The target is a DUF1918 domain-containing protein from Mycolicibacterium, possibly a single domain of it.

Target sequence: MKERRYNGFEYIDVEDYEIGDRVIARYDAHLGPGKIVDVRDVCGVDLYIVKFDDPGRADGGYTDDALKRARTAGG

Starting antibody Fv, with heavy (H:) and light (L:) chains each numbered sequentially: VH: EVQLVQSGAEVKKPGDSLKISCKGSGYFSTPEYIGWVRQKPGKGLEWMGIIRPSRSNTRYSPSSLGQVSISVDKSISTAYLQWSSLKASDTAMYYCARFSFGGPSPYGSLLFDYWGQGTLVTVSS VL: QSVLTQPPSVSAAPGQKVTISCSGSNSNFGSYSVSWYQQLPETAPKLLIYENNKRPSGIPDRFSGSKSGTSATLGITGLQTGDEADYYCGTSDSSLKASVFGTGTKVTVL

Predicted structure:
Amino acid sequence: MKERRYNGFEYIDVEDYEIGDRVIARYDAHLGPGKIVDVRDVCGVDLYIVKFDDPGRADGGYTDDALKRARTAGG
Amino acid sequence: EVQLVQSGAEVKKPGDSLKISCKGSGYFSTPEYIGWVRQKPGKGLEWMGIIRPSRSNTRYSPSSLGQVSISVDKSISTAYLQWSSLKASDTAMYYCARFSFGGPSPYGSLLFDYWGQGTLVTVSS
Amino acid sequence: QSVLTQPPSVSAAPGQKVTISCSGSNSNFGSYSVSWYQQLPETAPKLLIYENNKRPSGIPDRFSGSKSGTSATLGITGLQTGDEADYYCGTSDSSLKASVFGTGTKVTVL
């Protein structure tokens, strides 16, 4: 499901994500792409655990509005 | 600055309905997670539940589930706490608070970083 | 039915140090970080410590936090009369699927 949100800087699409989806941390794009490997429930907030492709990167936890889909075609 | 402004104090009788409000304002219109916390007279803080306004999904504490309703009107950035039938034991100070992340930790950093001023609800027969 | 237990009160003279313990379990401190809240008399709570030991902007470094195993501790050094307040630990709990607060500790400055 998509929603369009203003985050104080830009309008963004907030998507529904699943384990296995390829993503970029929207506000830490320098970390490169990664894959959602787990979803933790923190008091009703879904926290998506991202394992980055770069093996030197620690896993990160993100809400859906802090993620965007990594490009898969044409890119 | 982020502000949470709550509706005024309420004096009610058992059996009355009530809806209290929490209006968010600030320089962001990003989705916020709004939680409700009650404090009965002379007692500690008790988490009641949380709502994400953008998706209108809620989580209730075990003691609040089925006892109150948390909702949101996204068009005016306002969250609500609502009773269909108040009890004397509902007498308490009710706070809304922003429930947010501290950072991108895989272990979760959810915390209440901004609090409303509180709404005192007195229910007496 | 609090899952996080704190001493009801602690006290010390001005300038001294107090510590406030918060006892939890694997379902909360085993998986989640601790936060601490200060509630001055007749005011709303205020965030004091997050992610176990971090201070928001504006919180002086005489407030400190730690978490080890299933216990957390708030430390206050250089105790001042303005520190008289109730203090609450907070975290998430996976068994309750809820946020939880500790029982609260009143700090008294002698």

Every structure here comes from a model, and every effect on binding is predicted from those modelled interfaces rather than measured.

## Step 1: H:F99->M

What happens when methionine replaces a phenylalanine in CDR-H3?

Prediction: a large gain in binding. H:F99 only grazes the target's C43, and the methionine makes no lasting target contact, so the contacts don't explain the result. A slimmer, more flexible side chain may help the loop settle. This design becomes the parent, the best so far, on which further swaps are made.

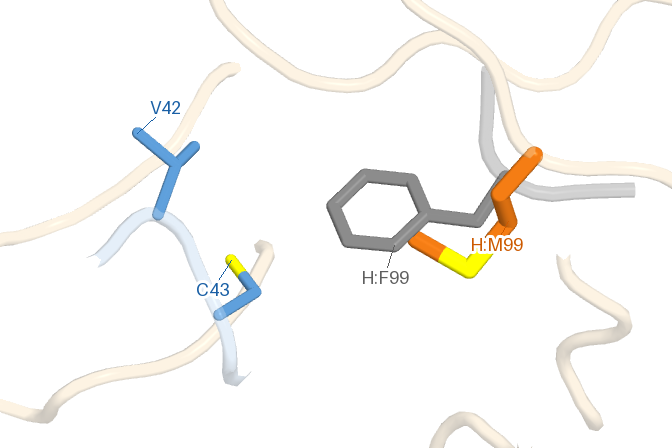
H:F99->M near target V42 and C43, with the old side chain in gray, the new one in orange and target residues in blue. Here and below, any dashes link polar atoms that lie close in one sampled model; the description keeps to bonds found in a majority of the models.

## Step 2: H:P106->L

How does leucine compare with proline in the middle of CDR-H3?

Prediction: affinity decreases. H:P106 rests against target I49, D59 and G60, and its backbone hydrogen-bonds to R40. Leucine keeps I49 and D59 but loses the rest, while a backbone hydrogen bond with target G61 shifts from H:P104 to H:S105. The proline's rigid ring probably holds the loop in a shape that suits this surface. The parent stays.

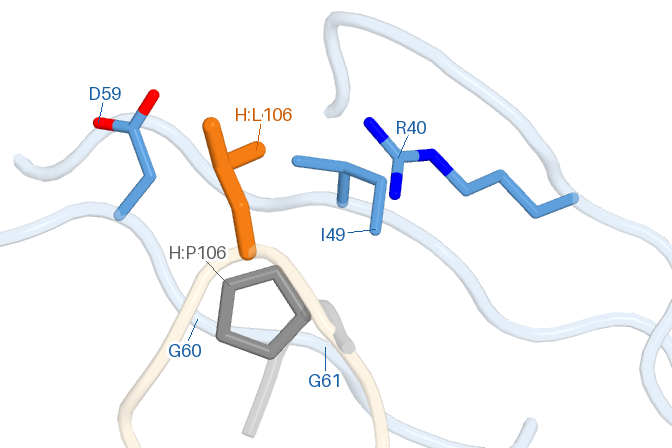
H:P106->L with target R40, I49, D59, G60 and G61.

## Step 3: H:P104->Y

What about tyrosine in place of a nearby CDR-H3 proline?

Prediction: the swap improves binding. Both residues form a backbone hydrogen bond with target G61 and lie against Y62. With the partners unchanged, a plausible explanation is that the broad aromatic ring covers Y62 better. H:Y104 is carried forward.

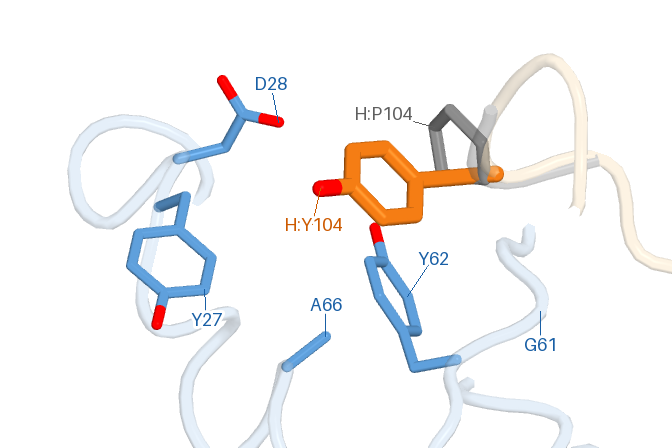
H:P104->Y with target Y27, D28, G61, Y62 and A66.

## Step 4: H:F28->W

Does a larger aromatic ring in CDR-H1 make a difference?

Prediction: affinity stays about the same. Neither phenylalanine nor tryptophan holds a contact with the target, so the extra surface appears to go unused. The parent keeps H:F28.

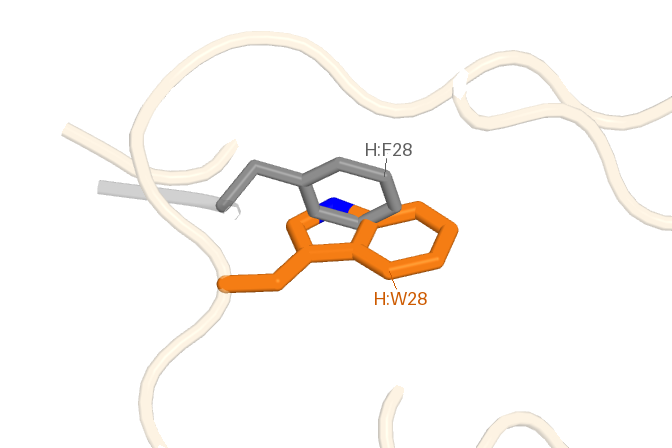
H:F28->W, with no target residue close enough to draw.

## Step 5: H:P31->S

What does serine do in place of the CDR-H1 proline?

Prediction: no real change in binding. The proline has no stable target contact, whereas the serine touches target D65 and hydrogen-bonds to it. A hydroxyl suits a carboxylate, but the bond may only replace ones that both groups made with water. The swap is set aside.

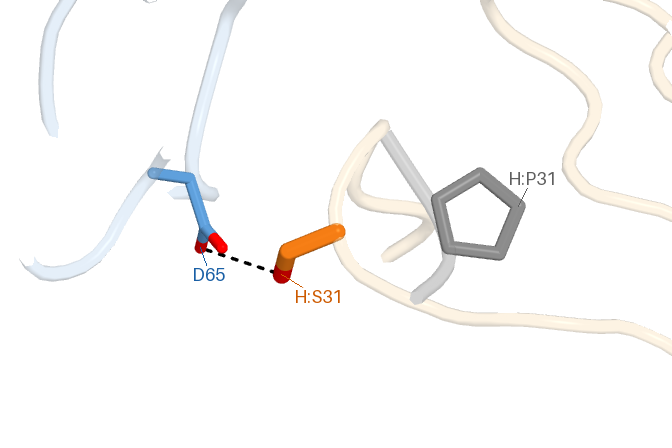
H:P31->S beside target D65, with the old binder laid onto the new pose.

## Step 6: H:S105->V + H:P106->V

How do adjacent valines fare in CDR-H3?

Prediction: a loss of affinity. H:V105 brushes target L47 and G61 as the serine did, and now G60 too. H:V106 retains the proline's contacts, including the backbone bond to R40. Elsewhere, H:Y104 reaches target A66 and L:Y32 loses its hydrogen bond to the target D41 backbone.

These small shifts don't clearly account for the loss. Branched side chains may strain the loop, but neither swap can be blamed individually. Both are dropped.

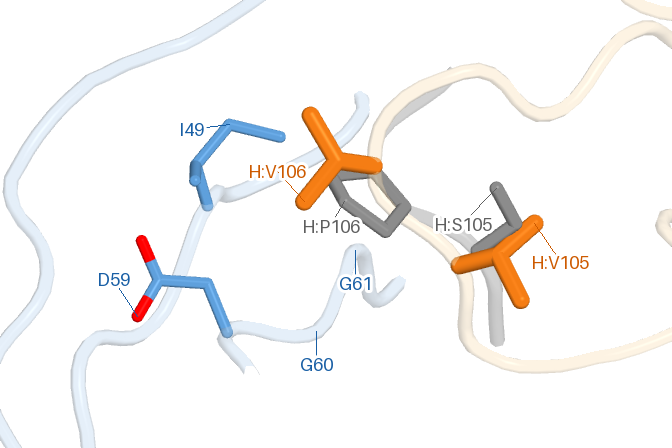
H:S105->V + H:P106->V with target I49, D59, G60 and G61.

## Step 7: H:S105->F

What if that CDR-H3 serine becomes phenylalanine?

Prediction: binding is severely impaired. The serine sits lightly against target L47 and G61, but the variant cannot be placed reliably on the target, so there are no new contacts to read. This spot may have little tolerance for bulk, which would also fit the valine result. H:S105 stays.

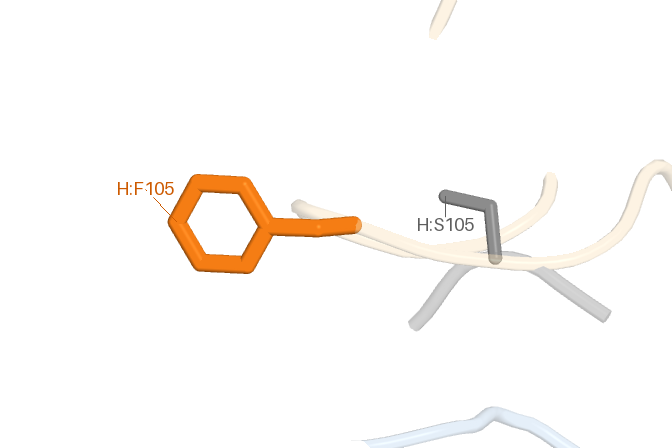
H:S105->F laid onto the parent's pose, with no target residue close enough to draw.

## Step 8: H:T30->H

How does histidine compare with threonine in CDR-H1?

Prediction: affinity is essentially unchanged. The threonine has no persistent target contact, while histidine leans on target N7 and hydrogen-bonds to its backbone. As in step 5, a new polar contact may barely repay the cost of displacing water. The parent is retained.

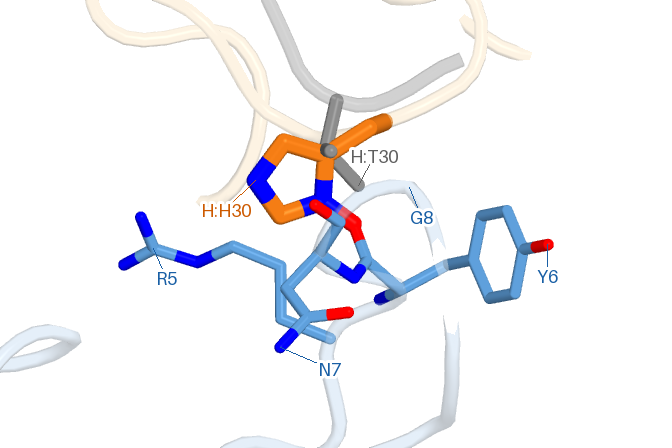
H:T30->H with target R5, Y6, N7 and G8.

## Step 9: L:Y32->F

What comes of removing the hydroxyl from this CDR-L1 tyrosine?

Prediction: neither a gain nor a loss. L:Y32 lies against target R40 and V42 and hydrogen-bonds to the D41 backbone. Phenylalanine keeps only the nonpolar contact with V42, suggesting that the hydrogen bond contributes little. The parent keeps its tyrosine.

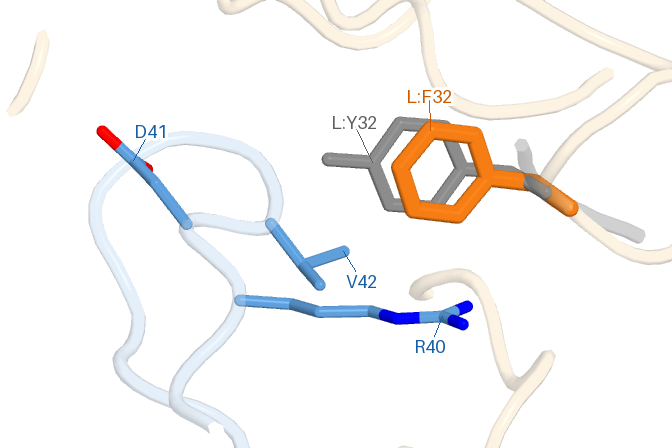
L:Y32->F with target R40, D41 and V42.

## Step 10: H:R55->T + L:S92->T

What do threonines in CDR-H2 and CDR-L3 do together?

Prediction: binding holds roughly level. H:R55 forms salt bridges with target E3, D16 and D64, whereas threonine merely skims E3 and R5. L:T92 sits more firmly on target V42 than the serine did, while L:Y32 loses its contact there.

The salt bridges may be worth less than they look, or the two swaps may offset each other. The pair is not kept.

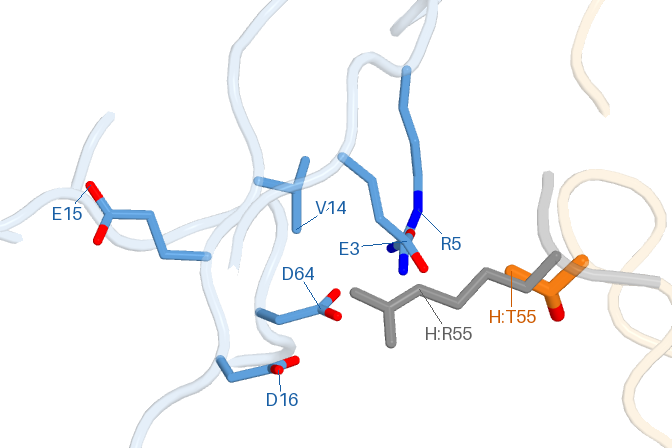
H:R55->T with target E3, R5, D16 and D64.

## Step 11: L:A98->V

Does a bigger nonpolar side chain in CDR-L3 matter?

Prediction: little effect on affinity. Valine, like alanine, only just reaches target C43, so its added bulk seems to find no use. Hydrogen bonds from H:S54 to target R5 and from L:Y32 to D41 disappear without evident cost. The parent stands.

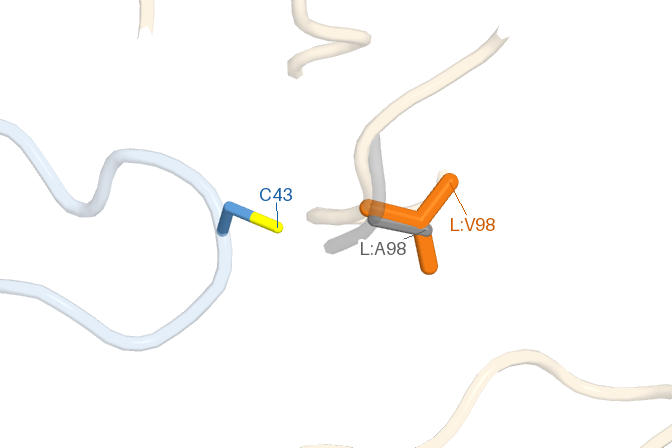
L:A98->V beside target C43.

## Step 12: L:S31->Y

What happens when a CDR-L1 serine becomes tyrosine?

Prediction: affinity is much as before. The serine's backbone hydrogen-bonds to target R40, while the tyrosine has no lasting target contact. L:Y32 also loses its bond to D41, but H:Y107 settles against R40, which may compensate. The swap is not adopted.

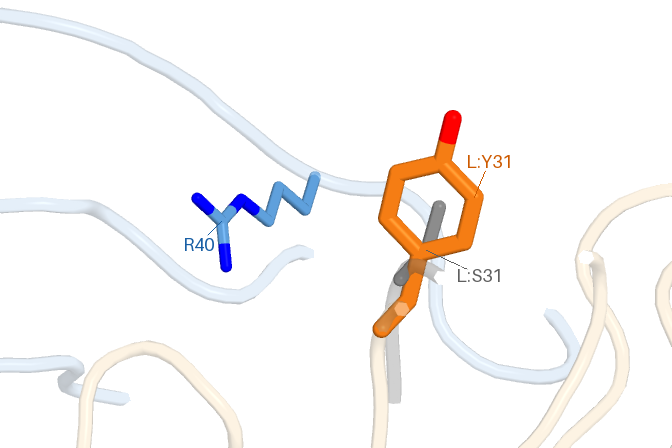
L:S31->Y beside target R40.

## Step 13: H:G108->S

How does CDR-H3 respond when its glycine at 108 gains a side chain?

Prediction: binding is about even with the parent's. Glycine and serine both make glancing contact with target V42 and L47, and the L:Y32 bond to D41 drops out again. The serine seems to fit without adding anything, and H:G108 remains.

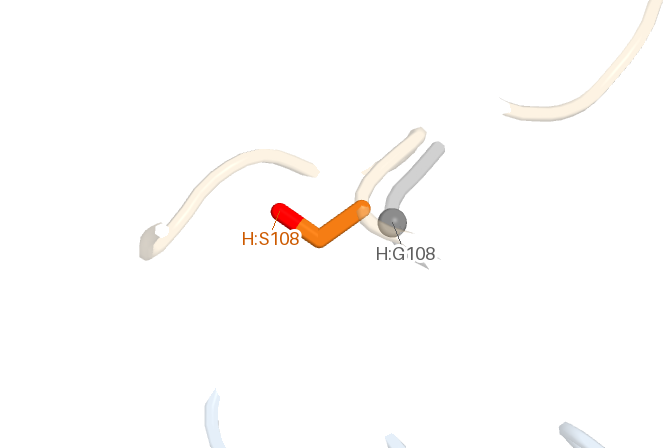
H:G108->S, with no target residue close enough to draw.

## Step 14: H:P31->S + H:R55->T

What happens when these CDR-H1 and CDR-H2 swaps are combined?

Prediction: affinity increases. H:S31 only grazes target D65, which the proline did not steadily touch. H:T55 gives up the arginine's salt bridges and rests against target R5. Around them, H:Y27 meets target Y6, H:S29 meets N7, and H:T30 gains a hydrogen bond to R5 as H:S54 loses its own.

Neither swap brought a predicted gain in step 5 or 10, so the credit goes to the pair. Freeing CDR-H1 from the proline while removing a long positive side chain near R5 may let the loop move in. This becomes the parent.

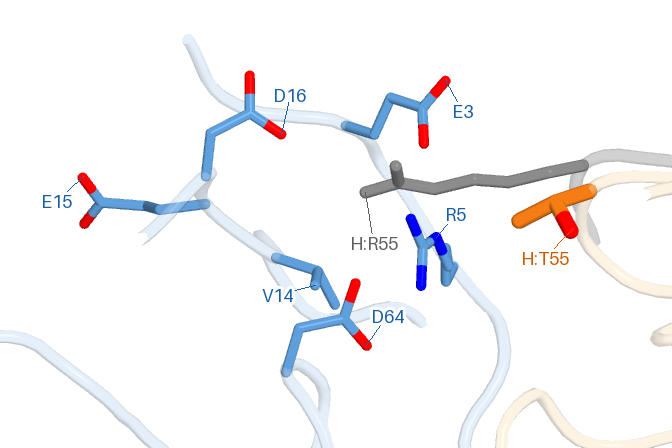
H:R55->T with target E3, R5, D16 and D64.

## Step 15: H:T55->E

How does a negative charge fare at this CDR-H2 position?

Prediction: the swap impairs binding. Glutamate keeps the threonine's contact with target R5 and adds a salt bridge to it, while H:S29 picks up target Y6. However, the new charge also sits near the acidic E3 and D64, and that repulsion probably outweighs the attraction. H:T55 stays.

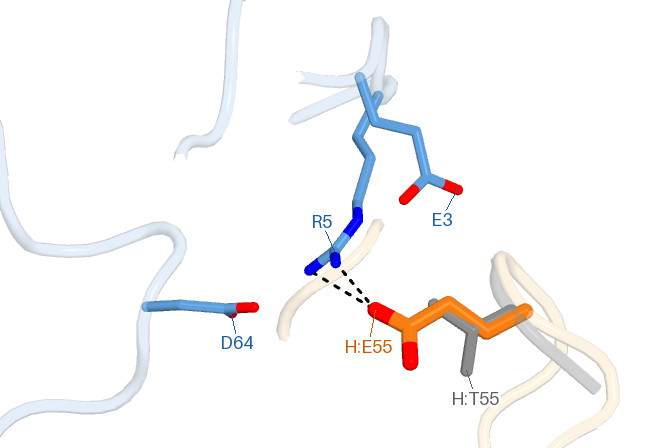
H:T55->E with target E3, R5 and D64.

## What this target wants

The best design comes from step 14 and carries H:P31->S + H:R55->T + H:F99->M + H:P104->Y. Its modelled interface is confident, with a large predicted gain in binding over the start.

Final sequence: VH: EVQLVQSGAEVKKPGDSLKISCKGSGYFSTSEYIGWVRQKPGKGLEWMGIIRPSTSNTRYSPSSLGQVSISVDKSISTAYLQWSSLKASDTAMYYCARMSFGGYSPYGSLLFDYWGQGTLVTVSS VL: QSVLTQPPSVSAAPGQKVTISCSGSNSNFGSYSVSWYQQLPETAPKLLIYENNKRPSGIPDRFSGSKSGTSATLGITGLQTGDEADYYCGTSDSSLKASVFGTGTKVTVL

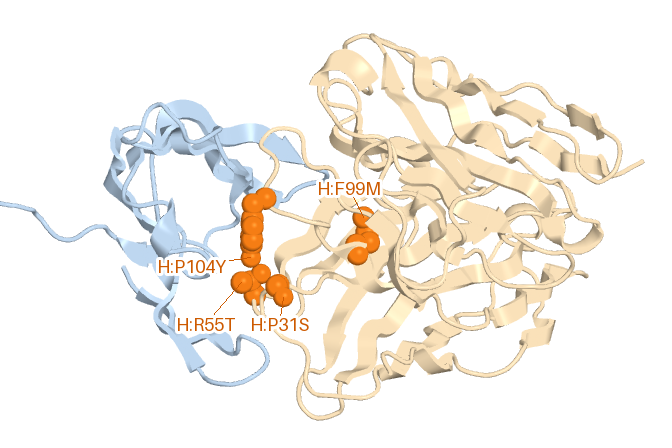
The final complex, with the target in pale blue, the binder in pale orange and the side chains that differ from the start as orange spheres.

The predictions favor nonpolar cover for the target's V42, V45 and L47, supplied chiefly by H:F101 and H:L110, with H:Y33 and L:Y32 alongside. H:R52 pairs with target D64 and D65, and H:R59 with D41. Of these binder residues only L:Y32 was varied, and its hydroxyl appears dispensable.

In CDR-H3, the predictions favor methionine at H:99, tyrosine at H:104 against target Y62, a small serine at H:105, and proline at H:106 against I49, D59 and G60. Near target R5, Y6 and N7, they favor serine at H:31 together with a short, neutral threonine at H:55.

They argue against bulk at H:105, replacing H:P106, and a negative charge at H:55 beside target E3 and D64. An extra hydrogen bond or a larger side chain at the margins is not, by itself, enough for a predicted gain.